Biochemist: The target is an archaeal triosephosphate isomerase, with this sequence: MIGKREMALILLNLKAYEQGIGEKAETLASIAGELAKSSGVRIVISPQATDIAAVSKIVETFAQHVDSAPLGAQTGSILPESAKAAGATGSLLNHAERQISDDDIKTGVARLKALEMESMVCASTPELAAKYAEYGPTYIAIEPPELIGSGVSVSTANPDIVTESIEKVKAVNPSVKVVCGAGISSGEDLRKAIELGSEGALAASAFVKADDPKAVLEDLVGGLK

The starting design is a 94-residue minibinder: LERQLKRLQREKVRYERQLRKLFKQSRKVFKRMKALAERYKRSKSKGEKRRLRRALRKAGRRFKKLTRKIKKVVRKAQRTKKKIRRVERKIARQ

Modelled complex:
């Protein structure tokens, strides 16, 4: 049984790259949706908030962030309720580019869960990953600050932080899944991550800014075989 | 070819050890930076805030230096892995 590889997640974070906005986000979503269908691999896109509605009609979609603000007089907020209404099935929280307080992480996880949405909390250290596991997120993504934006995969550069993070998270809450959140750019990077016990990975610019995003995603999916 | 492969594999192990040491150092500095940032948020003293800001900047500079070192060693390790794969392919073609 190859259950971990069959259950592994590839999350494609479009961030705010020009190549991942509007019609271009829908093009990337079509590539991802077709590969998810043909391969059986779970592939999720997290587009800009204004693209969630269009992208979610094509492929499984997470928000990149949701606020802790309540319903009401909260101009400019991105609420979990709004993301769900647009078609998102989950959200990232605490990404290195938009970190939030521990209280807001806890609240965000709880609110997403109450809406039957998944949460992926980014953690910069194994200690923080263990702390956030107490909140019961669906996923924790390991993002060592040394590697963010480097083009270097955490599974390659620091495999011990991956295994340590998994051990610590599972000791706190065995239902929480751990994924590699920094520098995944190839099937080899993903294969290494899975071998270490990761349950998936985040990719971003390697896919979004690629000359041939389909080829990049095909390579990533190949890493799960 | 086999002697070359063994030398490259030893080189890879050396880089992996160096990375472990560097990440241990950077994790320690990062942990201190977080602690200093928390104390800064809670401090009500202008004098203490100035001291904490200075300490935070110093720790930040050290973290940046460690990050640059880590990136250099990772790139060397990646080049070694490419060489290993090339040699392994030559051996497999025999």

How does it sit?

Structural biologist: The structures and effects here all come from computation, with no experimental measurement. Two binder helices meet the target, whose contact residues are all numbered above 100. On the first helix, F23 nestles against target E146, L147, A157 and N158, and S26 hydrogen-bonds to E146. R27 pairs with E127 and E164, and F30 lies on S124, T125 and P145. On the second, F63, T67 and I70 gather around E146, V74 touches V152 and A157, and R85 pairs with E188.

Biochemist: The first candidate has T to N at position 67, where threonine rests on target E146. What happens?

Structural biologist: It is predicted to bind better and becomes the working design. N67 only grazes E146, and the binder shifts. S26 leaves E146 and F30 loosens from T125, while binder R20 gains hydrogen bonds to the backbone of target T156 and A157 and contact with P159. The benefit probably comes from this new seating.

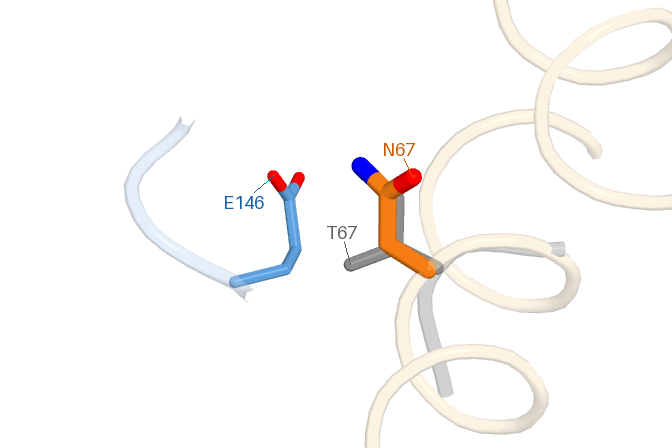
T to N at position 67 beside target E146, with the old binder laid onto the new pose, the old side chain gray, the new one orange and target residues blue. Dashes in these pictures mark polar contacts in a single prediction; only those that persist from model to model count as bonds in the text.

Biochemist: What about L to I at position 19, K to R at 24 and I to M at 70? L19 touches target A157, K24 forms a salt bridge with D160, and I70 leans on E146.

Structural biologist: Predicted binding is greatly reduced, so the working design stays. No reliable pose emerges, leaving no contacts to explain the loss. Even conservative replacements alter branching and reach, which may matter here.

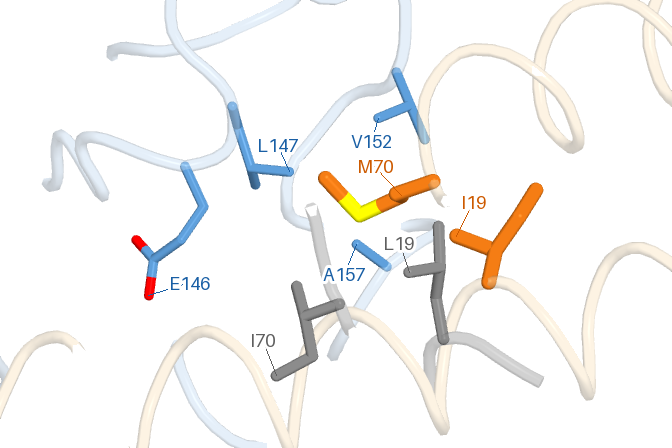
L to I at position 19 and I to M at 70, with target E146, L147, V152 and A157.

Biochemist: Take N to T at position 67 with K to Y at 81. N67 skims target E146, while K81 hydrogen-bonds to the G151 backbone and pairs with D189.

Structural biologist: The predicted effect is positive, and both replacements carry forward. T67 also just skims E146, while Y81 lies against target G151 and V152. With threonine restored, the tyrosine is the only difference from the start, so it accounts for the gain over that design. Its flat ring plausibly suits a loop where glycine leaves the backbone exposed.

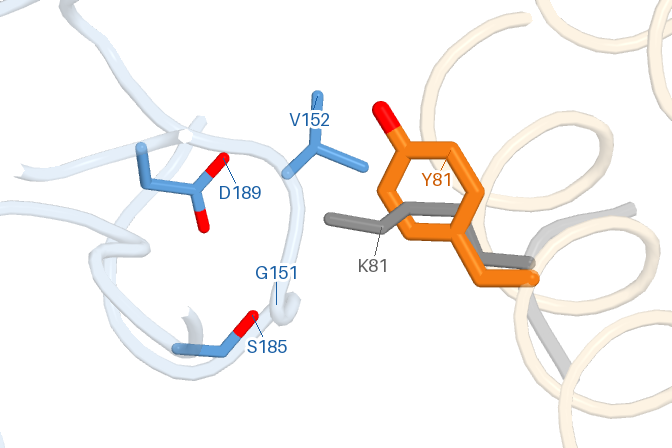
K to Y at position 81, with target G151, V152, S185 and D189.

Biochemist: How about F to L at position 23, K to Q at 69 and Y to N at 81? F23 sits among target E146, L147, A157 and N158, K69 has no lasting contact, and Y81 covers G151 and V152.

Structural biologist: This candidate is predicted to bind much worse and is set aside. It cannot be placed on the target with confidence. Removing an aromatic ring from each helix may cost too much packing, though the individual effects can't be separated.

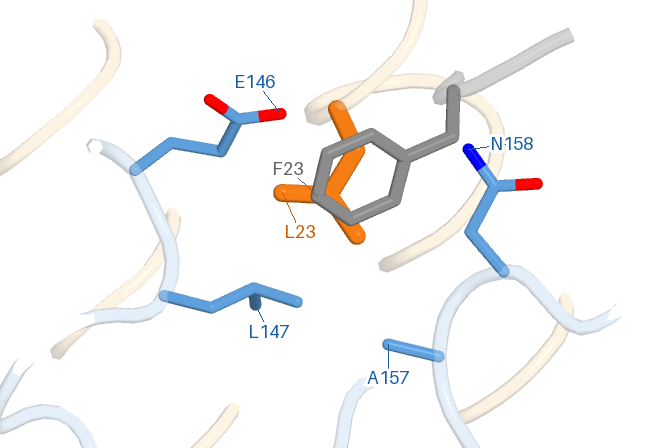
F to L at position 23, with target E146, L147, A157 and N158.

Biochemist: And L to M at position 19 with K to N at 31? L19 contacts target A157, and K31 forms a salt bridge with E164.

Structural biologist: The predicted effect is strongly negative, and neither is kept. M19 still meets A157, but N31 loses the bridge and only brushes T125 and E127. The binder shifts, returning S26 to target E146 and F30 to S124, while E16 leaves T156 and R20 loses both hydrogen bonds. A short, neutral asparagine cannot replace the charge pair, which may help hold the pose, but methionine could contribute too.

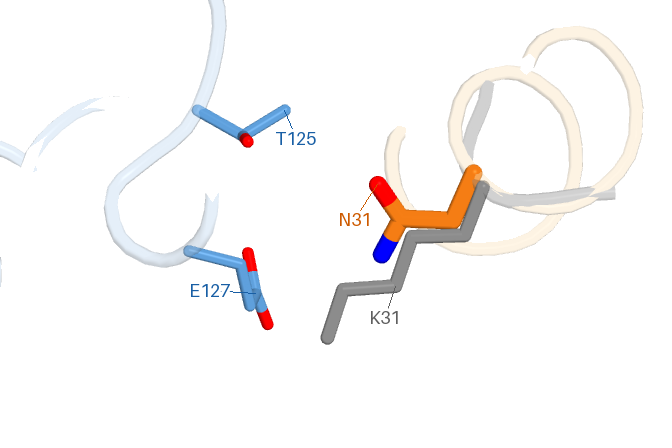
K to N at position 31 near target T125 and E127, with the old binder laid onto the new pose.

Biochemist: Consider R to S at position 27, F to R at 30 and K to L at 34. R27 touches target P126 and bridges to E127 and E164, close to the positive K168. F30 has only glancing contact with T125 and E127, and K34 rests on E127.

Structural biologist: Predicted binding is improved, and all three enter the working design. S27 hardly reaches E164, R30 lies along T125 and forms a salt bridge with E127, and L34 keeps the contact with E127. In effect, the arginine moves one helical turn. That may preserve attraction to E127 while easing repulsion from K168, but the credit belongs to the group.

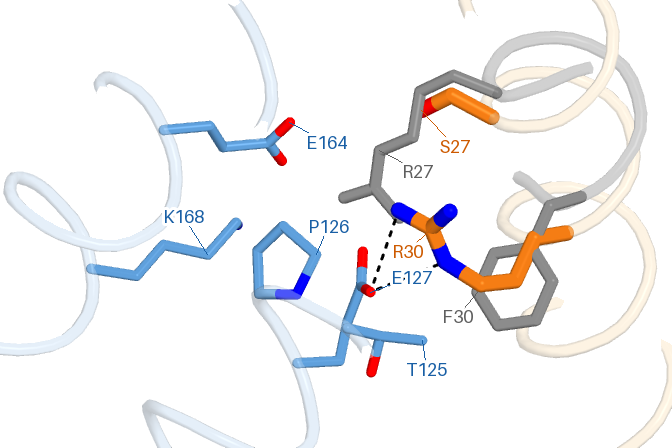
R to S at position 27 and F to R at 30, with target T125, P126, E127, E164 and K168.

Biochemist: What comes of F to I at position 23, K to N at 24 and R to H at 30? F23 occupies the patch around target L147 and A157, K24 pairs with D160, and R30 meets T125 and E127.

Structural biologist: The candidate is predicted to bind far worse and is dropped. Its placement is uncertain, so I can only infer a cause: the ring is gone, and neither asparagine nor a mostly neutral histidine is likely to sustain a salt bridge.

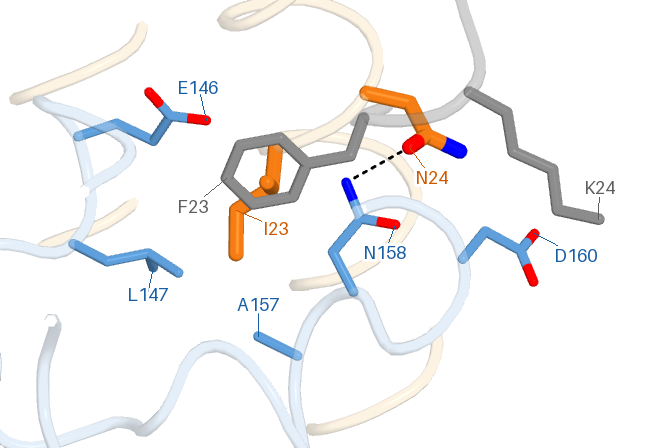
F to I at position 23 and K to N at 24, with target E146, L147, A157, N158 and D160.

Biochemist: Then R to Y at position 20, K to Y at 31 and V to L at 74? R20 hydrogen-bonds to target T156 and A157 and touches P159. K31 pairs with E164, and V74 lightly brushes E146, L147, S150 and V152.

Structural biologist: Predicted binding is sharply reduced, and the working design stands. There is no dependable pose to inspect. The tyrosines replace two flexible, positive side chains with bulky, neutral ones, which could spoil both fit and charge pairing.

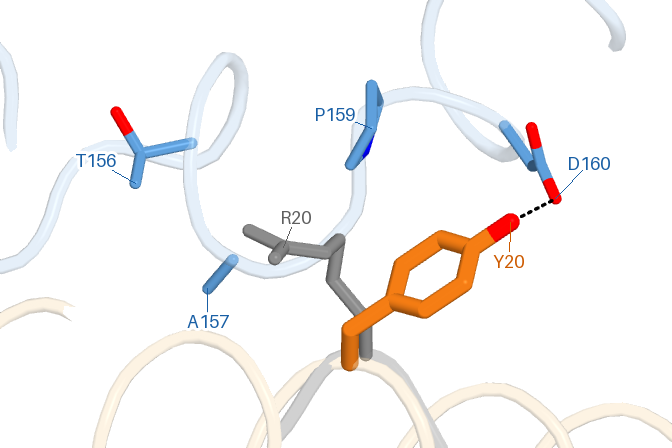
R to Y at position 20, with target T156, A157, P159 and D160.

Biochemist: What about R to V at position 30 and Q to F at 78? R30 engages target T125 and E127, while Q78 rests on S150 and hydrogen-bonds to its backbone.

Structural biologist: The predicted effect is large and negative, so both are left behind. V30 scarcely meets T125, and F78 lies on G151 with no hydrogen bond. Binder R20 also loses its hold on A157, and Y81 comes off G151. Two polar links give way to side chains that cannot make them, which probably underlies the loss.

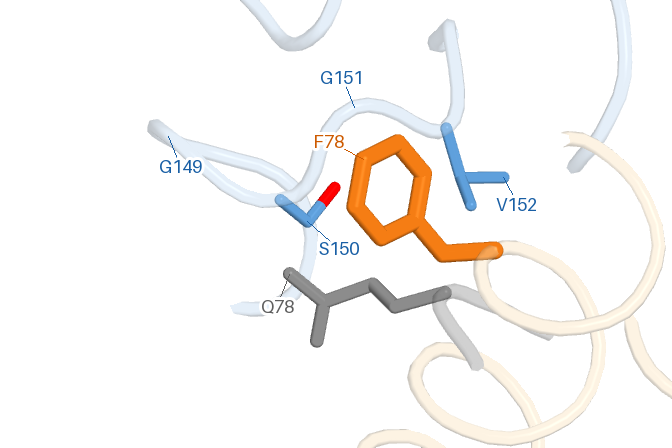
Q to F at position 78, with target G149, S150, G151 and V152.

Biochemist: Suppose it's L to V at position 19 and R to K at 30. The leucine touches target A157, and the arginine T125 and E127.

Structural biologist: That is predicted to bind much worse and isn't retained. V19 still touches A157 and K30 still bridges to E127, but the T125 contact disappears, as does the backbone hydrogen bond between binder R20 and target A157. Keeping the charge is apparently not enough, and side-chain shape may matter at either position.

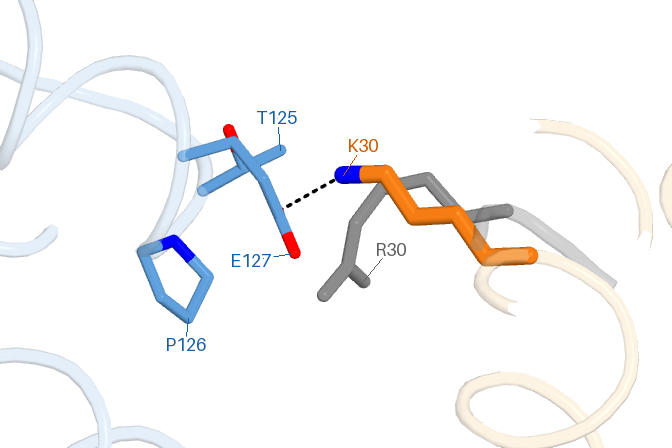
R to K at position 30, with target T125, P126 and E127.

Biochemist: And F to I at position 23 with I to K at 70? Both old residues contact target E146, and F23 also meets L147, A157 and N158.

Structural biologist: Predicted binding is greatly reduced, leaving the working design as it is. No trustworthy pose shows whether lysine could pair with E146. Every candidate with an aliphatic residue at 23 fares this way, which suggests the ring matters, although each has other replacements too.

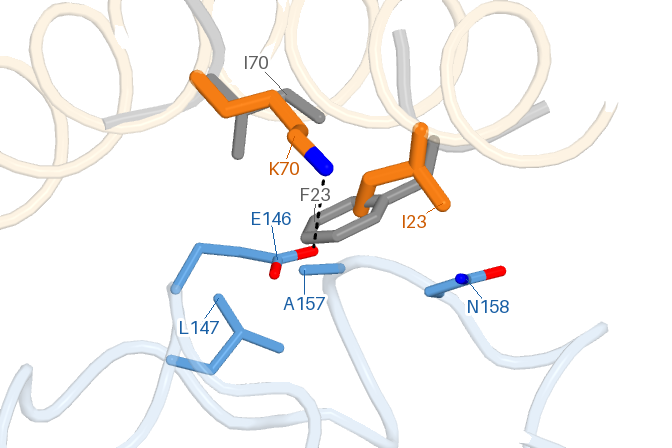
F to I at position 23 and I to K at 70, with target E146, L147, A157 and N158.

Biochemist: How do E to K at position 16 and K to R at 31 fare? E16 lies against target T156, and K31 bridges to E164.

Structural biologist: The candidate is predicted to bind worse, and neither replacement stays. Both new residues keep those contacts, and binder R30 adds one with P126, but R20 loses its backbone hydrogen bond to A157. That hints at a small change in seating, since the contacts at the replaced positions don't explain the result.

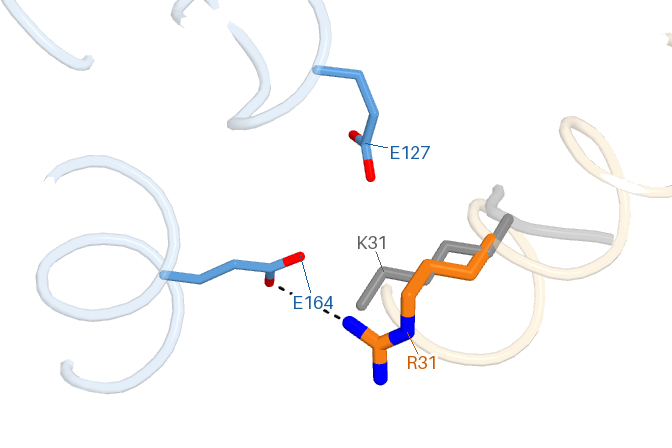
K to R at position 31, with target E127 and E164.

Biochemist: What does Q to S at position 78 do? The glutamine touches target S150 and hydrogen-bonds to its backbone.

Structural biologist: Predicted binding is essentially unchanged, and the working design keeps Q78. Serine makes the hydrogen bond with less packing, while binder V74 settles against target L147. A small polar side chain seems sufficient here.

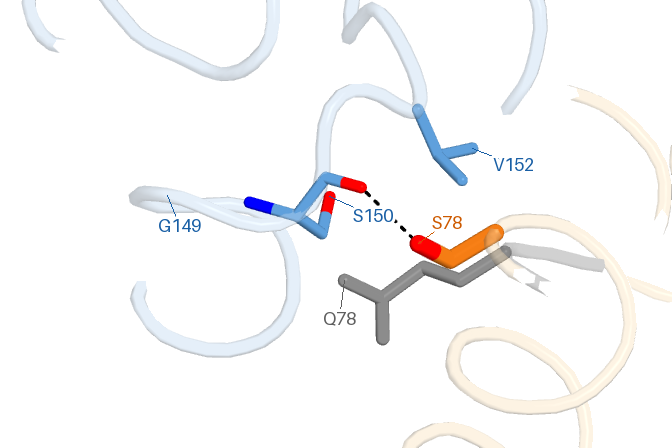
Q to S at position 78, with target G149, S150 and V152.

Biochemist: Take E to D at position 16, R to L at 30 and Y to H at 81. E16 contacts target T156, R30 meets T125 and E127, and Y81 covers G151 and V152.

Structural biologist: The predicted effect is negative, so none carries forward. The shorter D16 only grazes T156, V152 and A157. L30 keeps T125 but loses the bridge to E127, which binder K31 picks up. H81 touches V152 and hydrogen-bonds to the G151 backbone. These new links may make up for only part of what is lost.

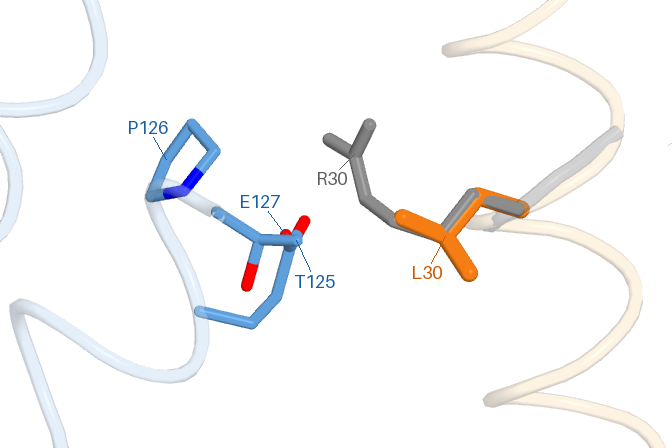
R to L at position 30, with target T125, P126 and E127.

Biochemist: And R to K at position 20 with R to M at 30? R20 engages target T156, A157 and P159, and R30 engages T125 and E127.

Structural biologist: This pair is predicted to bind far worse and is discarded. K20 retains the backbone hydrogen bond with A157 and contact with P159, but loses the bond to T156 and the packing against A157. M30 finds no stable partner. Arginine's broad, hydrogen-bonding tip may be useful at both sites.

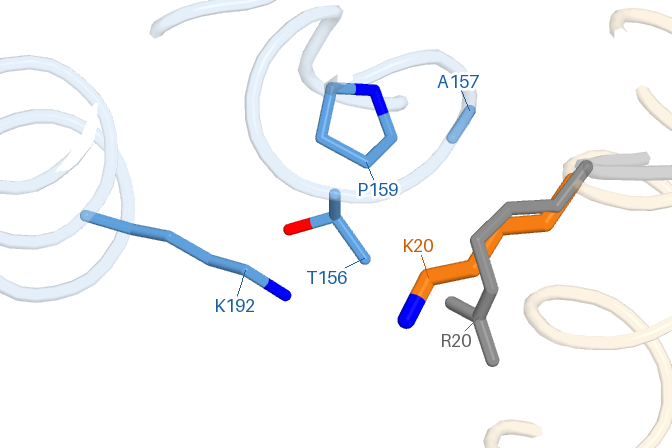
R to K at position 20, with target T156, A157, P159 and K192.

Biochemist: What about F to Y at position 23, where the ring meets target E146, L147, A157 and N158?

Structural biologist: It is predicted to bind about equally well, so F23 stays. Tyrosine keeps the contacts with L147, A157 and N158 and hydrogen-bonds to E146. The ring probably does the main work, with the new bond perhaps just repaying the cost of displacing water.

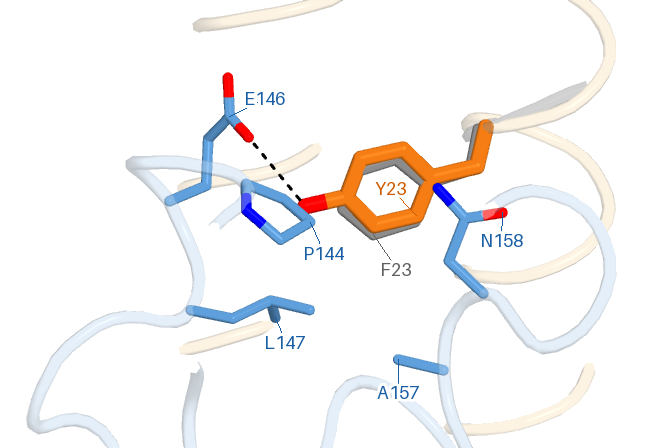
F to Y at position 23, with target P144, E146, L147, A157 and N158.

Biochemist: Which variant ranks highest overall?

Structural biologist: The one with R to S at position 27, F to R at 30, K to L at 34 and K to Y at 81. It is predicted to bind far better than the start, with a confidently modelled interface. Its sequence is: LERQLKRLQREKVRYERQLRKLFKQSSKVRKRMLALAERYKRSKSKGEKRRLRRALRKAGRRFKKLTRKIKKVVRKAQRTYKKIRRVERKIARQ

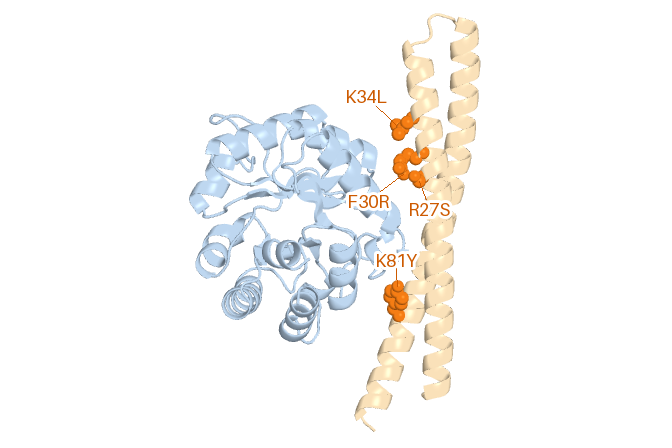
The whole final complex, with the target pale blue, the binder pale orange and side chains that differ from the start as orange spheres.

Biochemist: So what does this target want from a binder?

Structural biologist: The predictions favor an aromatic ring, F or Y, at binder position 23 against target L147, A157 and N158. Along the target loop from S150 to V152, they favor tyrosine at 81 and a hydrogen-bond donor, Q or S, at 78. Binder R20 holds the backbone at T156 and A157, supported by E16 and L19, while I70 rests on E146. The target's acidic D160, E127 and E164 are met by K24, R30 and K31, with a small S27 and a nonpolar L34 alongside.

The predictions argue against aliphatic residues at 23, removing those positive charges, and assuming that lysine and arginine are interchangeable. These cautions rest on combined replacements, so each position's share remains an inference.